Q: The target is the delta subunit of 2-oxoisovalerate ferredoxin oxidoreductase from Euryarchaeota.

Target sequence: MADVSYPIIHKEECKGCGRCVLGCSQNVIKIGSELNKAGYRYAYYSGEGCSGCRDCFLTCPEPLALEVYVYTKKEEDND

Starting nanobody: QVQLVESGGGSVQAGGSLRLSCAASGTTSDIQVVGWFRQAPGKEREGVAALLIDYGETYYADSVKGRFTVSLDNAKNTVYLQMNSLKPEDTALYYCAAQLRSRYLSLREYGMNYWGQGTQVTVSA

Backbone model:
């Protein structure tokens, strides 16, 4: 886990809007068929392939629905 | 270490406006999120607004969306919460909080590393 990035989706806070699915350039977030307690379908992460770009977090309108763990290996560069 | 000091609280009639300030000092370059939270008597503390420093993105609770605006003054290391069209339901102790840069990005209360002392906002009918 130390070398991988992943979103954390809090299913009970998700309202199933799909913005995170559209925002994920890696196509690793889906809307499932199950309903949370509030009656919404909710997003889930496929379990692999996240790039750590944070776009799902940035686009999610529900402040409590998404968190992101981002691994960034510091490479040599002089930029 | 980061220190946060809120100011700008007070009493106002419904429909009025207030601006809260959160002045940060210490290692402020390490901050990635500044959040505003509030706690009304007898209620749990709730997130109100947040600002992502690196992206400029802002987030609001549904109850304040369209009425509150968070902004940053880099020169003063100060984040503001502009509160317009205030309602009695907005009466609460308001806190600012800061999240340090790490591999973990979250707007949740438990993701915040430093907290201010709080400033009281009272909105009368």
């Amino acid at each position: 886990m130390a070398d991988v990035s992943y979103p954390i989706i809090h299913k009970e806070e998700c309202k199933g809007c799909g913005r995170c699915v559209l925002g994920c350039s890696q196509n690793v977030i889906k809307i499932g068929s199950e309903l949370n307690k509030a009656g919404y379908r909710y997003a889930y992460y496929s379990g692999e392939g996240c790039s750590g770009c944070r776009d799902c977090f940035l686009t999610c309108p529900e402040p409590l629905a998404l968190e992101v763990y981002v691994y960034t290996k510091k490479e040599e560069d002089n930029d | 270490q980061v220190q946060l000091v809120e100011s700008g609280g007070g009493s106002v009639q419904a429909g009025g406006s207030l601006r809260l300030s959160c002045a940060a000092s210490g290692t402020t370059s390490d901050i990635q999120v500044v959040g505003w939270f509030r706690q009304a008597p007898g209620k749990e503390r709730e997130g109100v607004a947040a600002l992502l420093i690196d992206y400029g993105e802002t987030y609001y609770a549904d109850s304040v969306k369209g009425r509150f605006t968070v902004s940053l003054d880099n020169a003063k290391n100060t984040v503001y919460l502009q509160m317009n069209s205030l309602k009695p339901e907005d009466t609460a102790l308001y806190y600012c909080a800061a999240q340090l840069r790490s591999r973990y990005l979250s707007l949740r209360e438990y993701g915040m590393n430093y907290w201010g002392q709080g400033t009281q906002v009272t909105v009368s009918a």

A: Every structure and effect on binding described here is computed, not measured.

Q: With the nanobody numbered sequentially, what does Y59G/R108M/Y110V do?

A: Binder Y59 hydrogen-bonds to the backbone of target L58, and Y110 to target E67. R108 lies against target H10, L64 and E67 and bonds to L64's backbone. The design is predicted to bind far worse than the start, which remains the reference. No reliable pose emerges, perhaps because three hydrogen-bonding side chains disappear together.

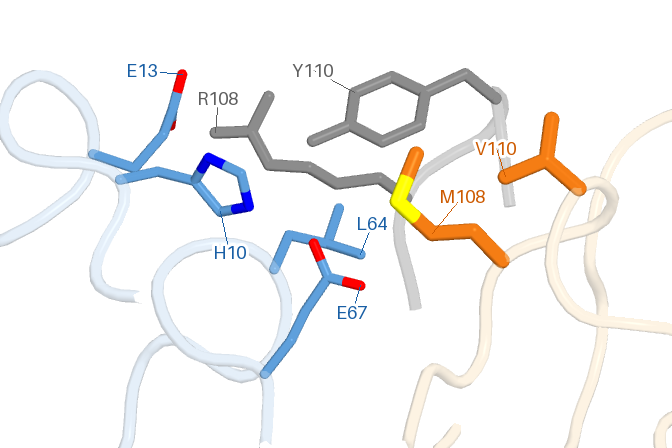
R108M/Y110V, with old side chains gray, new ones orange, and target H10, E13, L64 and E67 blue. Dashes in these pictures mark polar contacts in a single prediction; some don't hold up in repeat predictions, and the text doesn't count them.

Q: What about Y59L/L105Y/Y110K?

A: Besides the same two tyrosines, this replaces L105, which touches target R54 and F57 and pairs backbones with V68. It is predicted to bind far worse, with no dependable placement. Lost hydrogen bonds or crowding at 105 could be responsible.

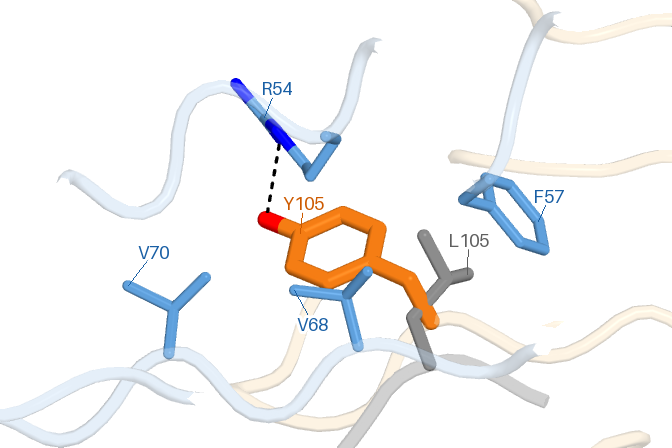
L105Y beside target R54, F57, V68 and V70.

Q: And E57P/R103P/G111A?

A: Binder E57 grazes target L58, and G111 has no steady contact. R103 rests on target Y69, V70 and Y71, sharing a backbone hydrogen bond with V70. Predicted to bind better, this design becomes the reference. P103 keeps that bond and both tyrosine contacts. Proline may steady the CDR3 loop, though no single replacement can be credited.

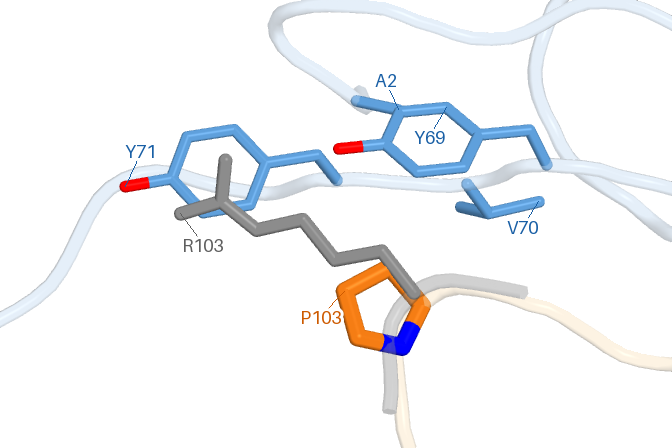
R103P beside target Y69, V70 and Y71.

Q: How does L52I/R108A fare on that background?

A: Binder L52 sits against target F57, while R108 still meets target H10, L64 and E67. The pair is predicted to bind far worse. I52 keeps the F57 contact, but A108 only brushes L64 and E67. Losing arginine's reach and hydrogen bond is the likelier cause, although it is not isolated.

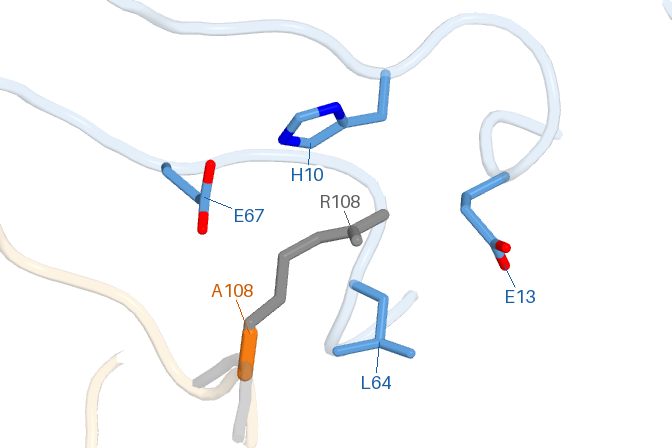
R108A with target H10, E13, L64 and E67.

Q: What happens with Y55I/L105N/R108N?

A: Binder Y55 leans on target L58, L105 on target F57, and R108 on the target patch around L64. This version is predicted to bind far worse, and its pose is uncertain. Asparagine may be too polar at 105 and too short at 108.

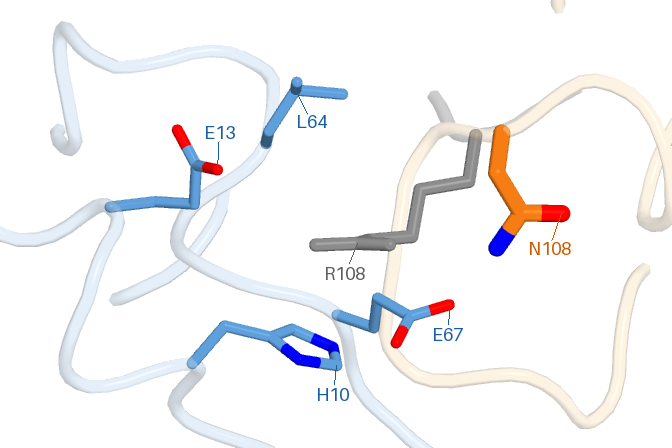
R108N laid onto the reference pose, near target H10, E13, L64 and E67.

Q: And P57V/Y59W/Y104N?

A: Binder P57 skims target L58, and Y59 bonds to that residue's backbone. Y104 contacts target I8, E67 and Y69, hydrogen-bonding to E67. The result is predicted to bind worse. W59 now lies on target F57 and P63, while N104 touches target Y69 and bonds to V70's backbone. Binder P103 gains a bond to target R54 but loses its V70 bond and tyrosine contacts, suggesting an unfavorable loop shift.

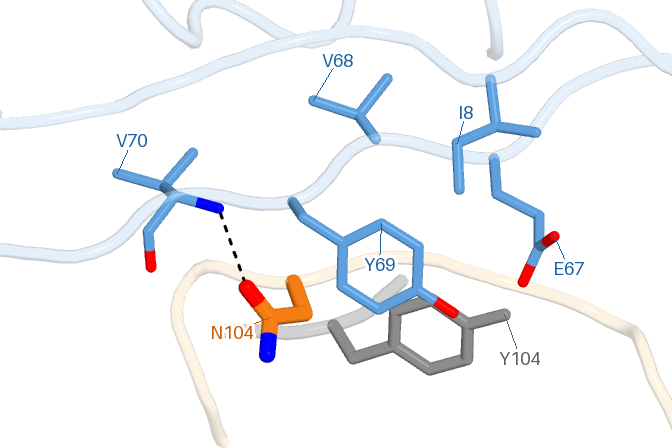
Y104N among target I8, E67, Y69 and V70.

Q: What does Y104F do alone?

A: It removes the hydroxyl from the tyrosine that bonds to target E67. The design is predicted to bind better and takes over as the reference. F104 rests against E67 without that bond. The contacts do not explain the gain, though burying the hydroxyl may cost more than its bond repays.

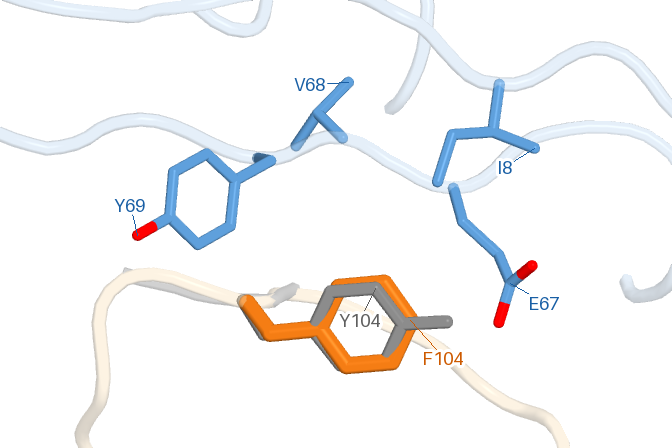
Y104F among target I8, E67, V68 and Y69.

Q: How about G56D/S102Q?

A: Neither binder residue touches the target consistently. With both replaced, the nanobody is predicted to bind better, so both join the reference. The new side chains also lack steady contacts, but binder P57 now meets target L58, and F104 meets target I8. An indirect effect on loop shape is plausible.

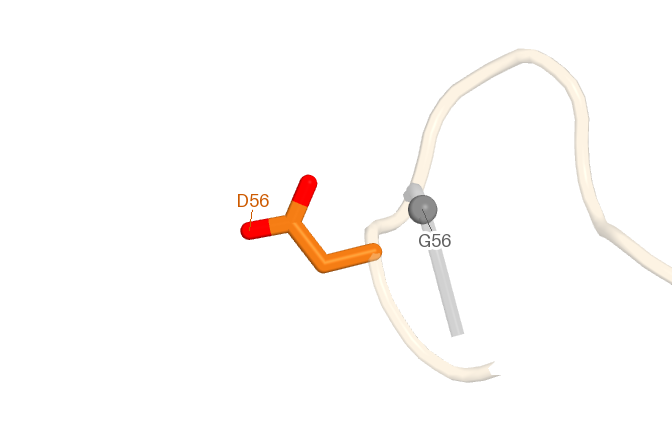
G56D, with no target residue close enough to draw.

Q: What comes of L52D/S106P?

A: Binder L52 contacts target F57, and S106 hydrogen-bonds to target E67. This combination is predicted to bind far worse and cannot be placed reliably. Aspartate would put a charge against an aromatic ring, while proline removes a hydroxyl and restricts the backbone. Either could hurt.

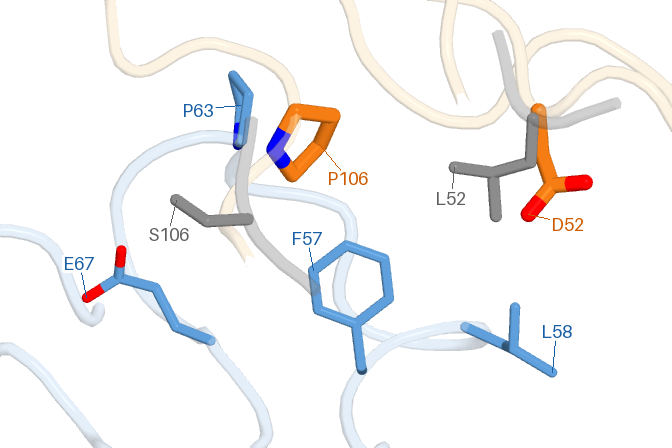
L52D/S106P laid onto the reference pose, near target F57, L58, P63 and E67.

Q: And L107Q by itself?

A: Binder L107 nestles against target F57 and P63. That one replacement gives a design predicted to bind far worse, with no trustworthy pose. This hydrophobic patch probably cannot satisfy glutamine's polar amide.

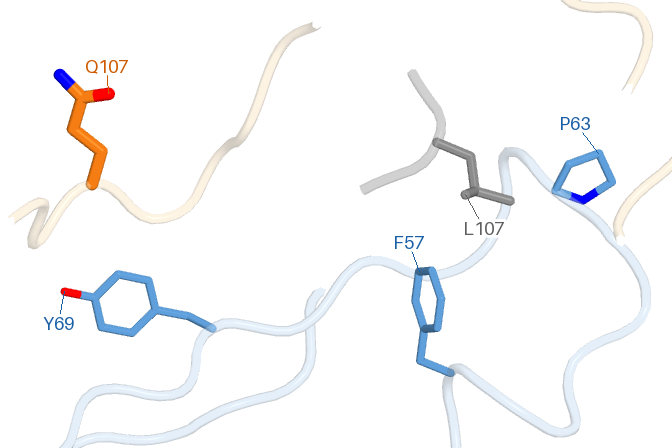
L107Q laid onto the reference pose, near target F57, P63 and Y69.

Q: What about L52Y/Y55F/F104V?

A: Binder L52 touches target F57, Y55 touches target R54 and L58, and F104 spans target I8, E67 and Y69. The design is predicted to bind far worse. Y52 and F55 retain those partners, but V104 reaches only E67. Binder Y59's hydrogen bond and binder D62's salt bridge to target K15 also vanish. Less coverage at 104 or extra bulk at 52 may unsettle the interface.

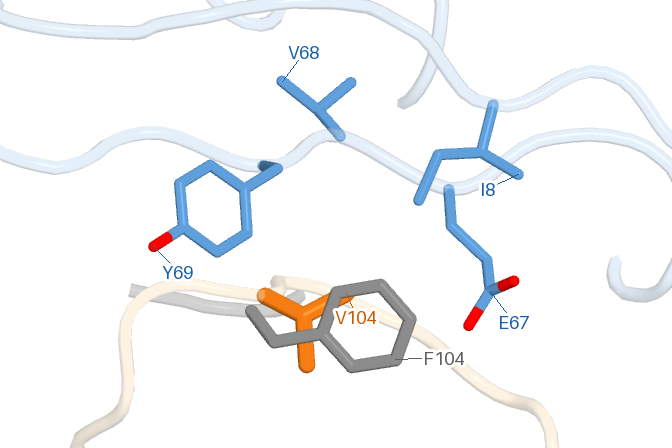
F104V among target I8, E67, V68 and Y69.

Q: How does L52V/Y59F/S106N compare?

A: The original residues meet target F57, the L58 backbone and E67, respectively. Against the reference, this is predicted to bind far worse, and no clear pose forms. Phenylalanine lacks tyrosine's bonding hydroxyl, but altered fit at 52 or 106 could matter as much.

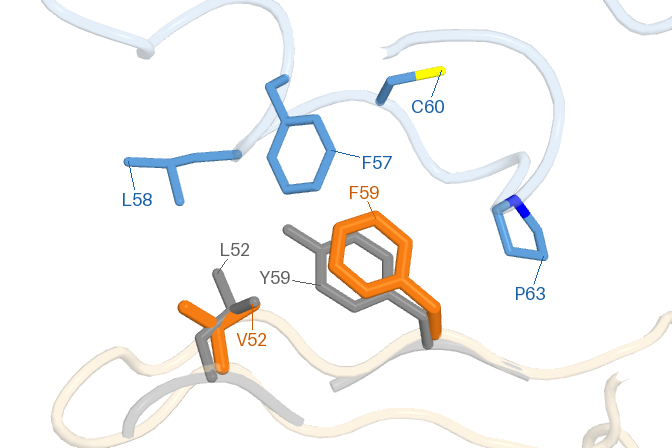
L52V/Y59F laid onto the reference pose, near target F57, L58, C60 and P63.

Q: And Y59L/S106N/R108L?

A: These binder residues hydrogen-bond to target L58, E67 and L64, respectively. Replacing them leaves a nanobody predicted to bind far worse, its placement unresolved. Leucine side chains cannot form the bonds at 59 and 108, which probably contributes.

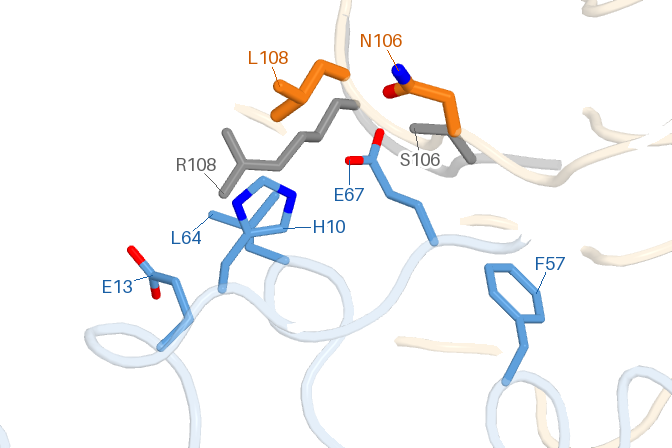
S106N/R108L laid onto the reference pose, near target H10, F57, L64 and E67.

Q: What does Y59N/R108N give?

A: Both original side chains bond to the target's backbone, at L58 and L64. Here too the design is predicted to bind far worse, without a credible pose. Asparagine can donate hydrogen bonds, but likely cannot reach these partners.

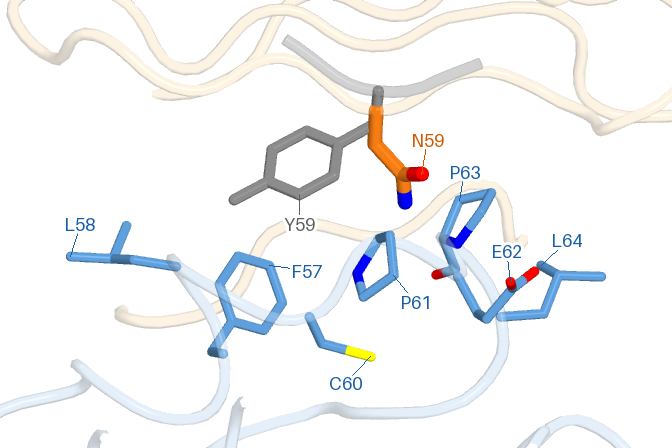
Y59N laid onto the reference pose, near target F57, L58, C60 and P63.

Q: What about P103I?

A: Binder P103 lies against target Y69 and Y71 and pairs backbones with V70. The isoleucine version is predicted to bind far worse. I103 only grazes Y69 and V70, and the backbone bond is gone. Since arginine and proline both support that bond, isoleucine's branching near the backbone may be the obstacle.

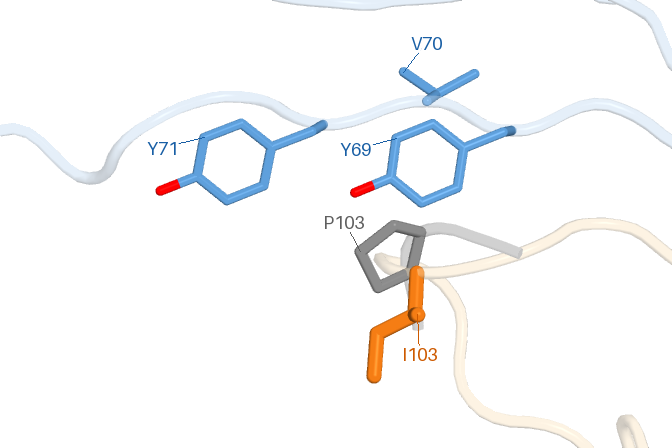
P103I beside target Y69, V70 and Y71.

Q: And L105I/R108K?

A: Binder L105 contacts target F57 and V68, while R108 contacts target H10 and L64. Though chemically conservative, the design is predicted to bind far worse. Both new residues keep those contacts and their hydrogen bonds, adding target R54 and E67, respectively, while binder P57 loses target L58. The contacts do not explain so large a drop.

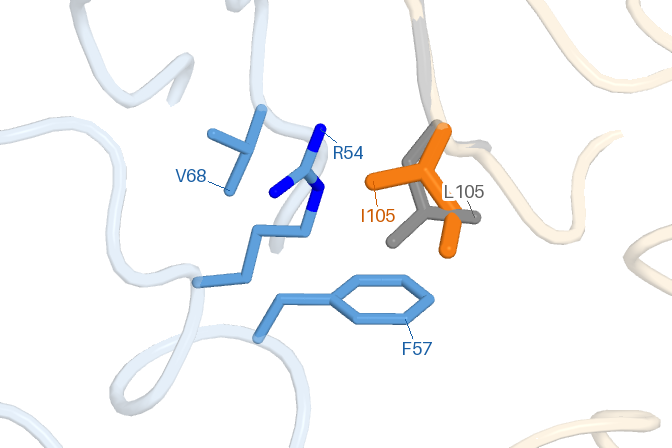
L105I beside target R54, F57 and V68.

Q: Which design is best overall?

A: The one carrying G56D/E57P/S102Q/R103P/Y104F/G111A. It is predicted to bind far better than the start, with a confidently modelled interface.

Its sequence: QVQLVESGGGSVQAGGSLRLSCAASGTTSDIQVVGWFRQAPGKEREGVAALLIDYDPTYYADSVKGRFTVSLDNAKNTVYLQMNSLKPEDTALYYCAAQLRQPFLSLREYAMNYWGQGTQVTVSA

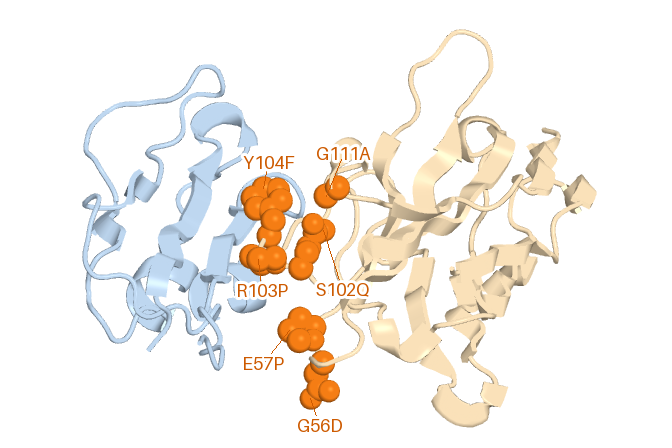
The final complex, with the target pale blue, the binder pale orange and side chains that differ from the start as orange spheres.

Q: What does this target want from a binder?

A: The predictions favor leucines at binder 52, 105 and 107 around target F57, proline at 103 against target Y69 and Y71, and phenylalanine at 104 across target I8, E67 and Y69. Binder 103 and 105 also pair backbones with the target strand at V70 and V68.

Around that core, they favor keeping binder Y59 and R108, long enough to bond to the target backbone, along with S106 and Y110 donating to target E67, Y55 on target R54 and L58, and D62 opposite target K15. Only 103, 104 and 107 are changed alone, so the other preferences are less certain.

They disfavor polar residues on the hydrophobic patch, isoleucine at 103, and combinations that shorten 59 or 108 or remove the ring at 104.